Substitutions in a nanobody designed against a Bacteroidota dehydratase

The target was 3-hydroxyacyl-[acyl-carrier-protein] dehydratase from Bacteroidota.

Target sequence: MKLNGDFYDLVASLPASAGVVYGFDVKLNPEHMIYKAHFPGYPVTPGVCLLQMAAELASIAENRLLEAHIVKNMKFTDVVSPERDTRLTFIFTSRVPVEGTGVKVQGEIIETGCPERVFSKFSLTLTDRNF

Starting nanobody (VHH), numbered sequentially along the chain: QVQLQESGGGLVQAGGSLRLSCAASGSTSNIYLMGWYRQAPGKEREQVAGIYAPGNTVYADSVKGRFTISRDNDTVYLQMNSLKPEDTAVYYCAARAVIPGSGGEIETYWGQGTQVTVSS

Folding the sequences together gives this model.
């Protein structure tokens, strides 16, 4: 399922710097049918959507079609409300190729520009979709 | 390990200006985001502005056009113009850094805060 351009839009890419290998600013679509269908009146961003977003953004950075094959760790530390939290930044701090065609990535999801507000920390093994 | 030292707070008349500074020391090469927060009496702490290591900036709506965040090496500045009484708060510097040798761990560091008081 592709969420980019539908559930969220990519606003900007952050180049590698200061221990960050790549980063992305995104804007959620608070009017998306996912919010209306599952939590109409108290919308909450599903964790599986955040996971899929991380895989899609990593695919852009790696110039590969990647999917989350194994979720080693994805901790949700705060709720992403589309009413309050429409601007998110995905910060990737590690990418390590694994044998075969995979890559292990680590990172976090924060409120854009906000050093204190962390929504999730993740460690994922991504694999080529066609391999 | 990052230490943050704030300066530049004080008392100023409405319409005036102040410039806050936050000097980072220690393991500063891995700071990917620095920012300013403020907390007024009886209110929750709120983000004022942030600056990423590549230079991208973010501002709270309440300060856009009046405040400018900038960075020179390991020092971050907040230029505050057209100050209003509602800008009165303790201003905190914060930094989020990737810990060297940790395999990607990230920590947040805080300064002690500096008082800004804007009189009418």
């Amino acid at each position: 399922m592709k969420l980019n351009g539908d559930f969220y839009d990519l606003v900007a890419s952050l180049p590698a710097s200061a221990g960050v290998v790549y980063g992305f600013d995104v804007k959620l679509n608070p009017e998306h049918m996912i919010y209306k269908a599952h939590f109409p009146g108290y919308p909450v961003t599903p964790g599986v959507c955040l996971l899929q977003m991380a895989a899609e953004l990593a695919s852009i950075a790696e110039n590969r079609l990647l999917e989350a094959h194994i979720v080693k760790n994805m901790k949700f530390t705060d709720v992403v409300s589309p009413e309050r939290d429409t601007r998110l930044t995905f910060i990737f701090t590690s990418r390590v190729p694994v044998e075969g065609t995979g890559v292990k990535v680590q990172g976090e999801i924060i409120e854009t520009g906000c050093p204190e507000r962390v929504f999730s920390k993740f460690s994922l093994t991504l694999t080529d979709r066609n391999f | 390990q990052v230490q943050l030292q704030e300066s530049g707070g004080g008392l100023v008349q409405a319409g005036g200006s102040l410039r806050l500074s936050c000097a980072a020391s220690g393991s500063t090469s891995n700071i990917y985001l620095m920012g300013w927060y403020r907390q007024a009496p009886g209110k929750e702490r709120e983000q004022v502005a942030g600056i990423y290591a590549p230079g991208n900036t973010v501002y709270a709506d309440s300060v856009k056009g009046r405040f400018t965040i900038s960075r020179d090496n390991d020092t971050v500045y907040l230029q505050m113009n057209s100050l209003k009484p509602e800008d009165t708060a303790v201003y905190y510097c914060a930094a989020r850094a990737v810990i060297p040798g940790s395999g990607g761990e990230i920590e947040t560091y805080w300064g002690q805060g500096t008082q800004v008081t804007v009189s009418s």

All structures and binding outcomes described here were computed, and none was measured.

Predicted binding deteriorated sharply after R96G. In the binder's CDR3, Arg96 had formed a salt bridge with target Glu108 and rested against Pro115, despite the like charge of nearby Lys121. Glycine offers neither charge nor reach, which probably explains why the mutant could not be placed reliably on the target. The starting sequence remained the working design.

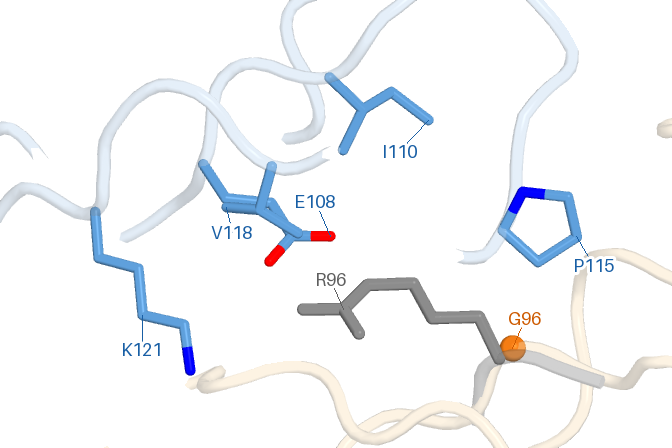
R96G overlaid on the earlier complex, with the old side chain gray, the new residue orange, and target residues including Glu108, Pro115 and Lys121 blue. Each close-up shows one of several predicted models, with close polar atoms joined by dashes; the text goes by what most predictions agree on, which may be fewer bonds.

The N30S/G50S mutant's predicted affinity was far higher than that of the working design. In CDR2, Gly50 had only grazed target Gly113, whereas serine sat against it and hydrogen-bonded to its backbone, while the bond from binder Gln47 to that backbone was lost. In CDR1, Ser30 kept little of the contact Asn30 had made with target Ala18. A small hydroxyl plausibly suits the exposed backbone of a glycine, but neither substitution was tested alone. Both were carried forward.

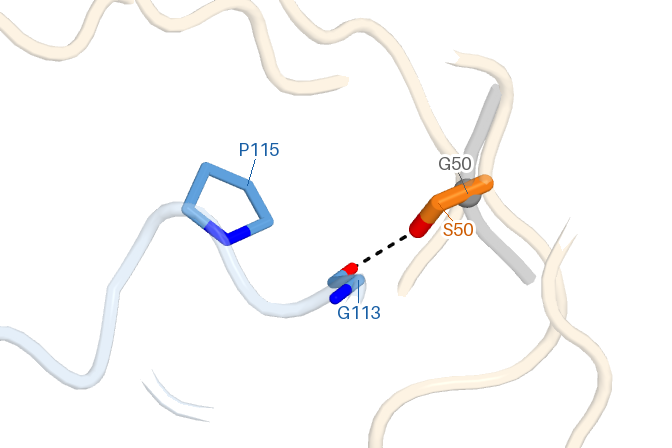
G50S beside target Gly113 and Pro115.

In the computational screen, V58I was predicted to weaken binding. Both valine and isoleucine at this CDR2 position lay against target Thr112 and Gly113. The extra carbon found no new partner, and the contacts did not explain the decline. Val58 was retained.

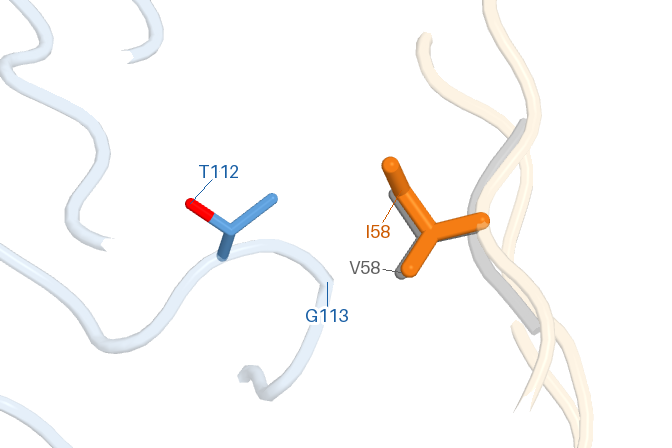
V58I beside target Thr112 and Gly113.

Modelled binding improved after G104Q. The backbone of Gly104, in CDR3, had hydrogen-bonded to target Thr93; glutamine instead laid its side chain against target Gln106. Binder Gly103 lost its backbone hydrogen bond to Gln106, and binder Tyr37 lost its contact with target Cys114 and its bond to the Glu116 backbone. A neutral polar side chain may suit this polar strand, although the contacts alone did not account for the gain. Gln104 joined the working design.

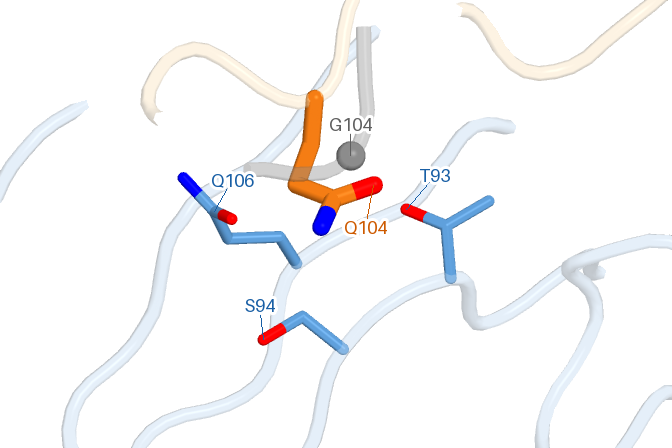
G104Q near target Thr93, Ser94 and Gln106.

For Y52D, the expected affinity was much lower than for the working design. The ring of Tyr52, in CDR2, had nestled against target Leu14, Thr89 and Gly113, and the residue had hydrogen-bonded to Thr89 and the Gly113 backbone. Aspartate is probably too short to span this site and would put a charge beside a leucine. No dependable binding mode emerged, and Tyr52 was kept.

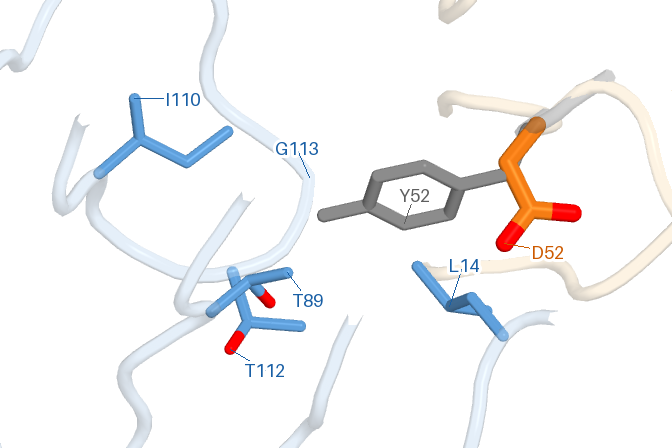
Y52D overlaid on the earlier complex, near target Leu14, Thr89 and Gly113.

S30N/N56R was predicted to weaken binding greatly. Binder Ser30 had skimmed target Ala18, and Asn56, in CDR2, had leaned on target Leu14; the mutant's position on the target was uncertain. Since Asn30 had been accommodated in the starting design, the long, charged arginine beside a hydrophobic residue was the likelier cause, though it was not isolated. Neither substitution was adopted.

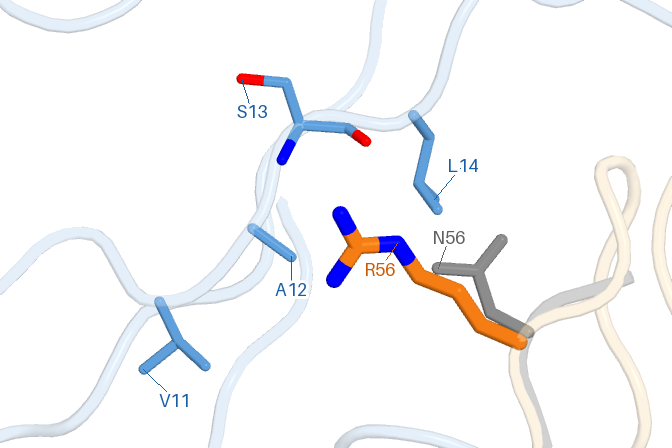
N56R overlaid on the earlier complex, beside target Val11, Ala12, Ser13 and Leu14.

Computed binding fell steeply after V98P. Val98, in CDR3, had fitted against target Gly19 and Thr93. Proline restricts the backbone and lacks an amide hydrogen, so it may have distorted the loop as well as removing the branched side chain. The model could not settle on a complex, and valine stayed.

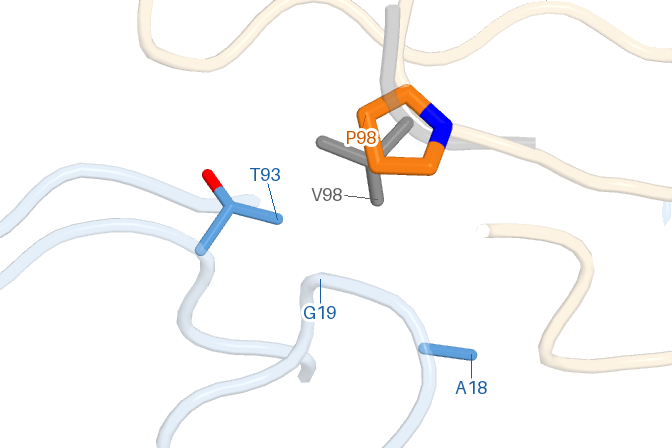
V98P overlaid on the earlier complex, near target Ala18, Gly19 and Thr93.

The L33I/Y52F mutant had a far lower predicted affinity than the working design. Leu33, in CDR1, had covered target Gly113 and Pro115, and isoleucine preserved its size and hydrophobicity. Phenylalanine preserved the ring of binder Tyr52 but lacked the hydroxyl for side-chain hydrogen bonding near target Thr89 and Gly113. That loss could explain the absence of a reliable complex, but this mutant could not separate the two substitutions. It was set aside.

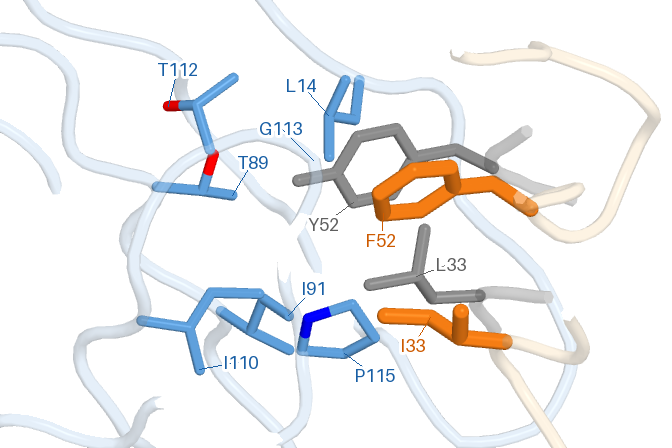
L33I/Y52F with target residues including Leu14, Thr89, Gly113 and Pro115.

The screen predicted that Y52L/R96M would severely weaken binding. Leucine could not reproduce the aromatic ring or side-chain hydrogen bonding of binder Tyr52, and methionine, though long, could not replace the salt bridge from binder Arg96 to target Glu108. No trustworthy arrangement was found. Either loss might have sufficed, and both original residues were kept.

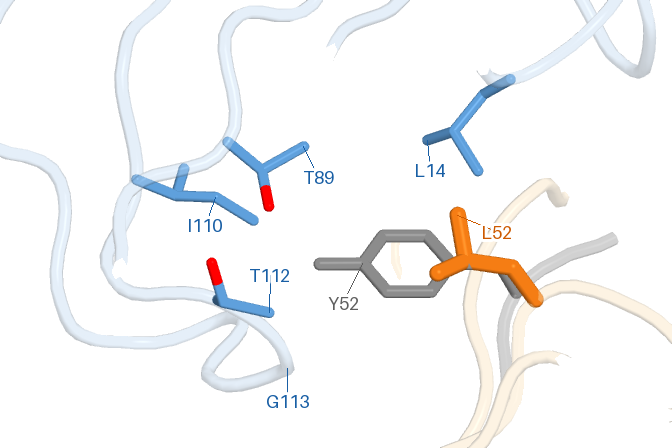
Y52L overlaid on the earlier complex, near target Leu14, Thr89 and Gly113.

Predicted binding improved after L33I/I106A. Binder Ile33 met target Gly113 and Pro115, as leucine had. In CDR3, Ile106 had pressed against target Glu108, whereas alanine only brushed Glu108 and Lys121, and neighbouring binder Glu105 gained a salt bridge with Lys121. Removing hydrophobic bulk from this charged patch may have let the ion pair form, although neither substitution could be credited alone. The tolerance of Ile33 here also pointed to Phe52 as the problem in L33I/Y52F. Both substitutions entered the working design.

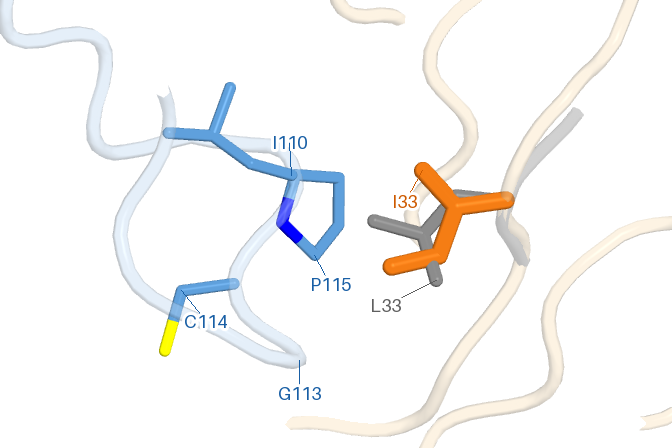
L33I beside target Ile110, Gly113, Cys114 and Pro115.

With Y52M, the modelled affinity was far below that of the working design. Flexible methionine could offer hydrophobic contact to target Leu14 but was a poor stand-in for hydrogen bonding to Thr89 and Gly113, and the binder's placement was again unresolved. Together with the other replacements, this suggested that the site needed both ring and hydroxyl. Tyr52 remained.

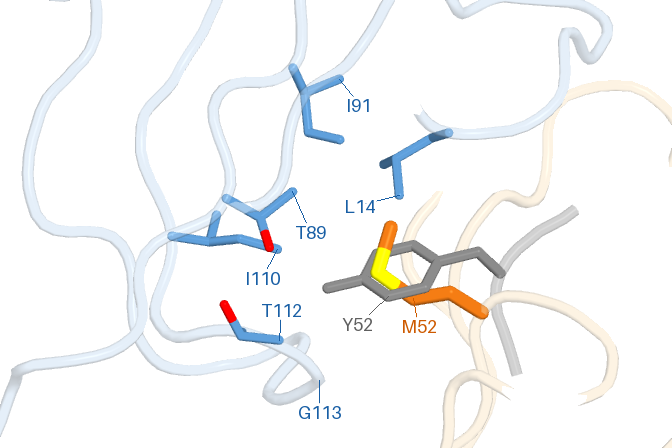
Y52M among target residues including Leu14, Thr89, Ile91 and Gly113.

N56W was predicted to weaken binding. Binder Asn56 had contacted target Leu14, while tryptophan spread across Ala12, Ser13, Leu14 and Pro15. The broader contact thus brought no benefit, for reasons that were not apparent. Considered with the arginine mutant, it hinted that large side chains were unsuitable here, and asparagine was retained.

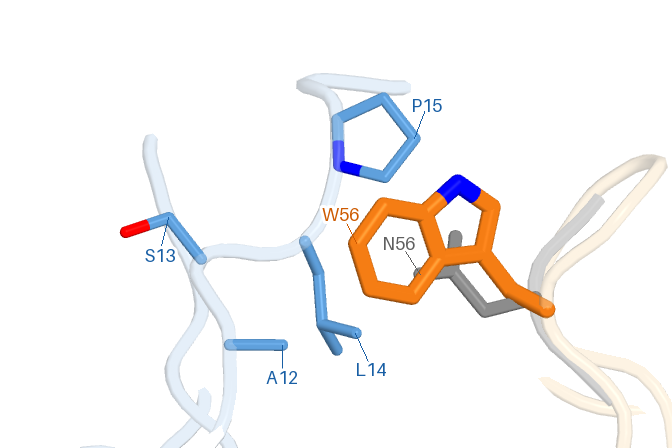
N56W beside target Ala12, Ser13, Leu14 and Pro15.

Computed binding deteriorated markedly after A53P. In CDR2, Ala53 had made glancing contact with target Ser17 and Ala18; proline lay against Pro15 instead. Adjacent binder Tyr52 lost its contact with target Thr89 and its hydrogen bonds to Thr89 and the Gly113 backbone, now touching Thr112 and bonding to Asp25. Binder Gln47 regained its bond to the Gly113 backbone. The rigid proline seemed to have displaced the tyrosine from its site, and it was not adopted.

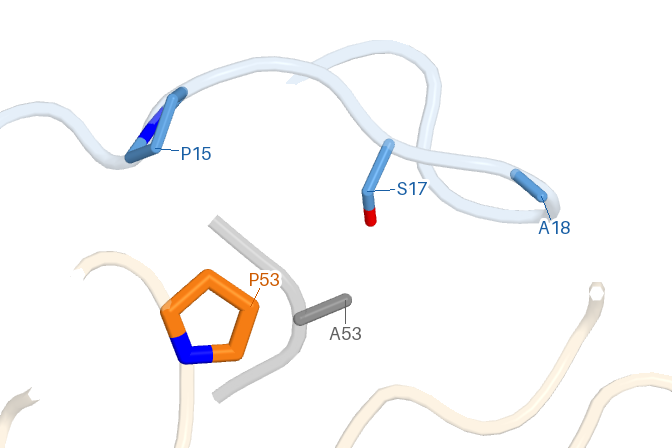
A53P near target Pro15, Ser17 and Ala18.

The predicted affinity of P54N/Q104E was lower than that of the working design. Pro54, in CDR2, had contacted target Pro15 and Ser17, but asparagine kept only Pro15. Binder Gln104, by now only lightly in contact with target Thr93 and Gln106, gave way to a glutamate that lay against Thr93 and Ser94 and bonded to Thr93 through its backbone. A looser CDR2 or the added charge could have been responsible. Neither substitution was kept.

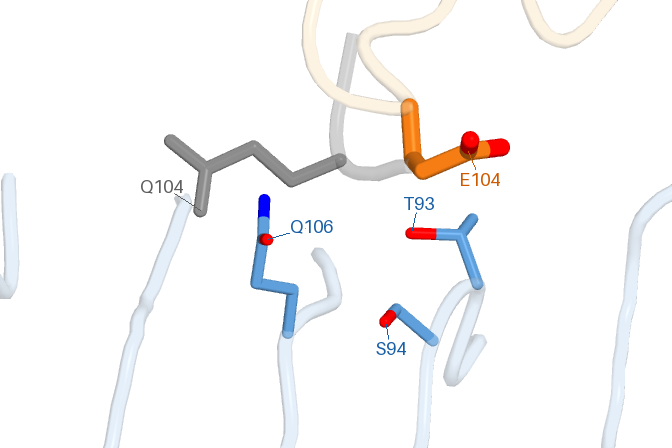
Q104E near target Thr93, Ser94 and Gln106, with the earlier binder overlaid on the new complex.

In the screen, I33M was predicted to weaken binding substantially. Methionine kept the contacts of binder Ile33 with target Gly113 and Pro115 and also reached Ile110. Binder Tyr37 gained a hydrogen bond to the Gly113 backbone but lost contact with target Glu116. These shifts did not readily explain so large a drop, though a compact, branched side chain, as in leucine or isoleucine, may fit better. Ile33 stayed.

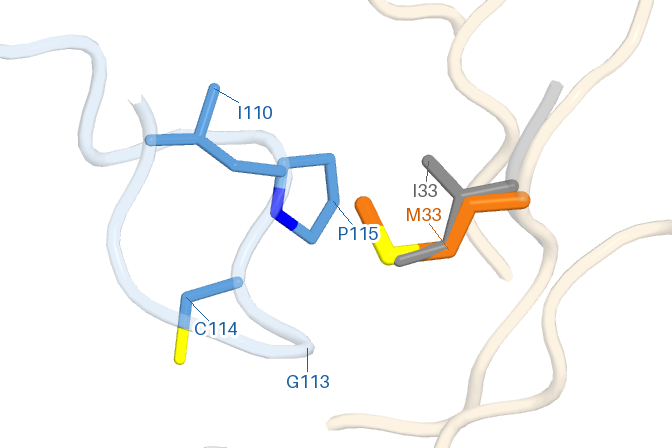
I33M beside target Ile110, Gly113, Cys114 and Pro115.

Modelled binding remained comparable after S30T/A95G. Binder Thr30 made fuller contact with target Ala18 than serine had, while CDR3 position 95 stayed at the fringe of target Pro115 as either alanine or glycine. Both positions appeared peripheral, although opposing effects could not be excluded. The working design was left unchanged.

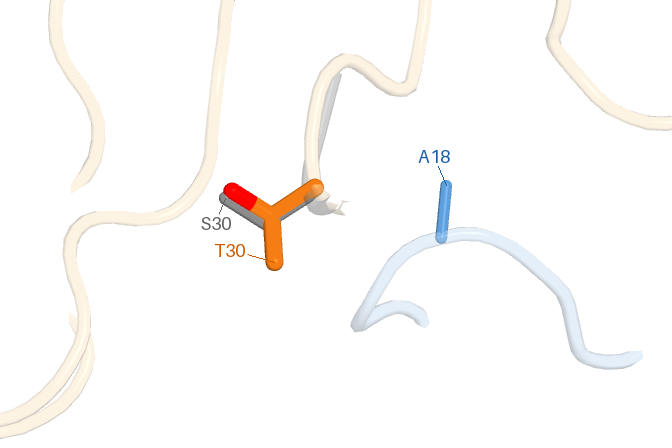
S30T beside target Ala18.

The best design overall carried N30S/L33I/G50S/G104Q/I106A. It was predicted to bind far better than the starting nanobody, with a confidently modelled interface.

Final sequence: QVQLQESGGGLVQAGGSLRLSCAASGSTSSIYIMGWYRQAPGKEREQVASIYAPGNTVYADSVKGRFTISRDNDTVYLQMNSLKPEDTAVYYCAARAVIPGSGQEAETYWGQGTQVTVSS

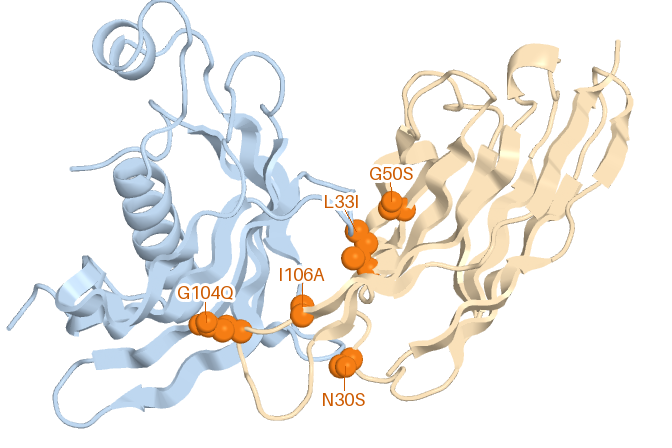
The final complex, with the target pale blue, the binder pale orange and side chains that differ from the start as orange spheres.

The predictions favored a binder that enclosed the target loop from Gly113 to Glu116. Binder Tyr52 supplied a ring and hydroxyl among target Leu14, Thr89 and Gly113, and binder Arg96 a long, positive side chain for Glu108; every mutant replacing either fared far worse. The best design also presented the small hydroxyl of Ser50 to Gly113, branched Ile33 to Gly113 and Pro115, and Val98 to Gly19 and Thr93. Further along CDR3, it combined neutral Gln104, small Ala106 and acidic Glu105, which paired with target Lys121. Binder Tyr32, bonded to target Glu108, and Arg45, paired with target Glu116, persisted but were never varied.

The predictions argued against proline at binder positions 53 and 98, methionine at 33, and greater bulk at 56 or 58. Extra contact alone did not raise predicted affinity, and the favored designs were those that preserved the existing interactions of Tyr52 and Arg96 while adjusting the residues around them.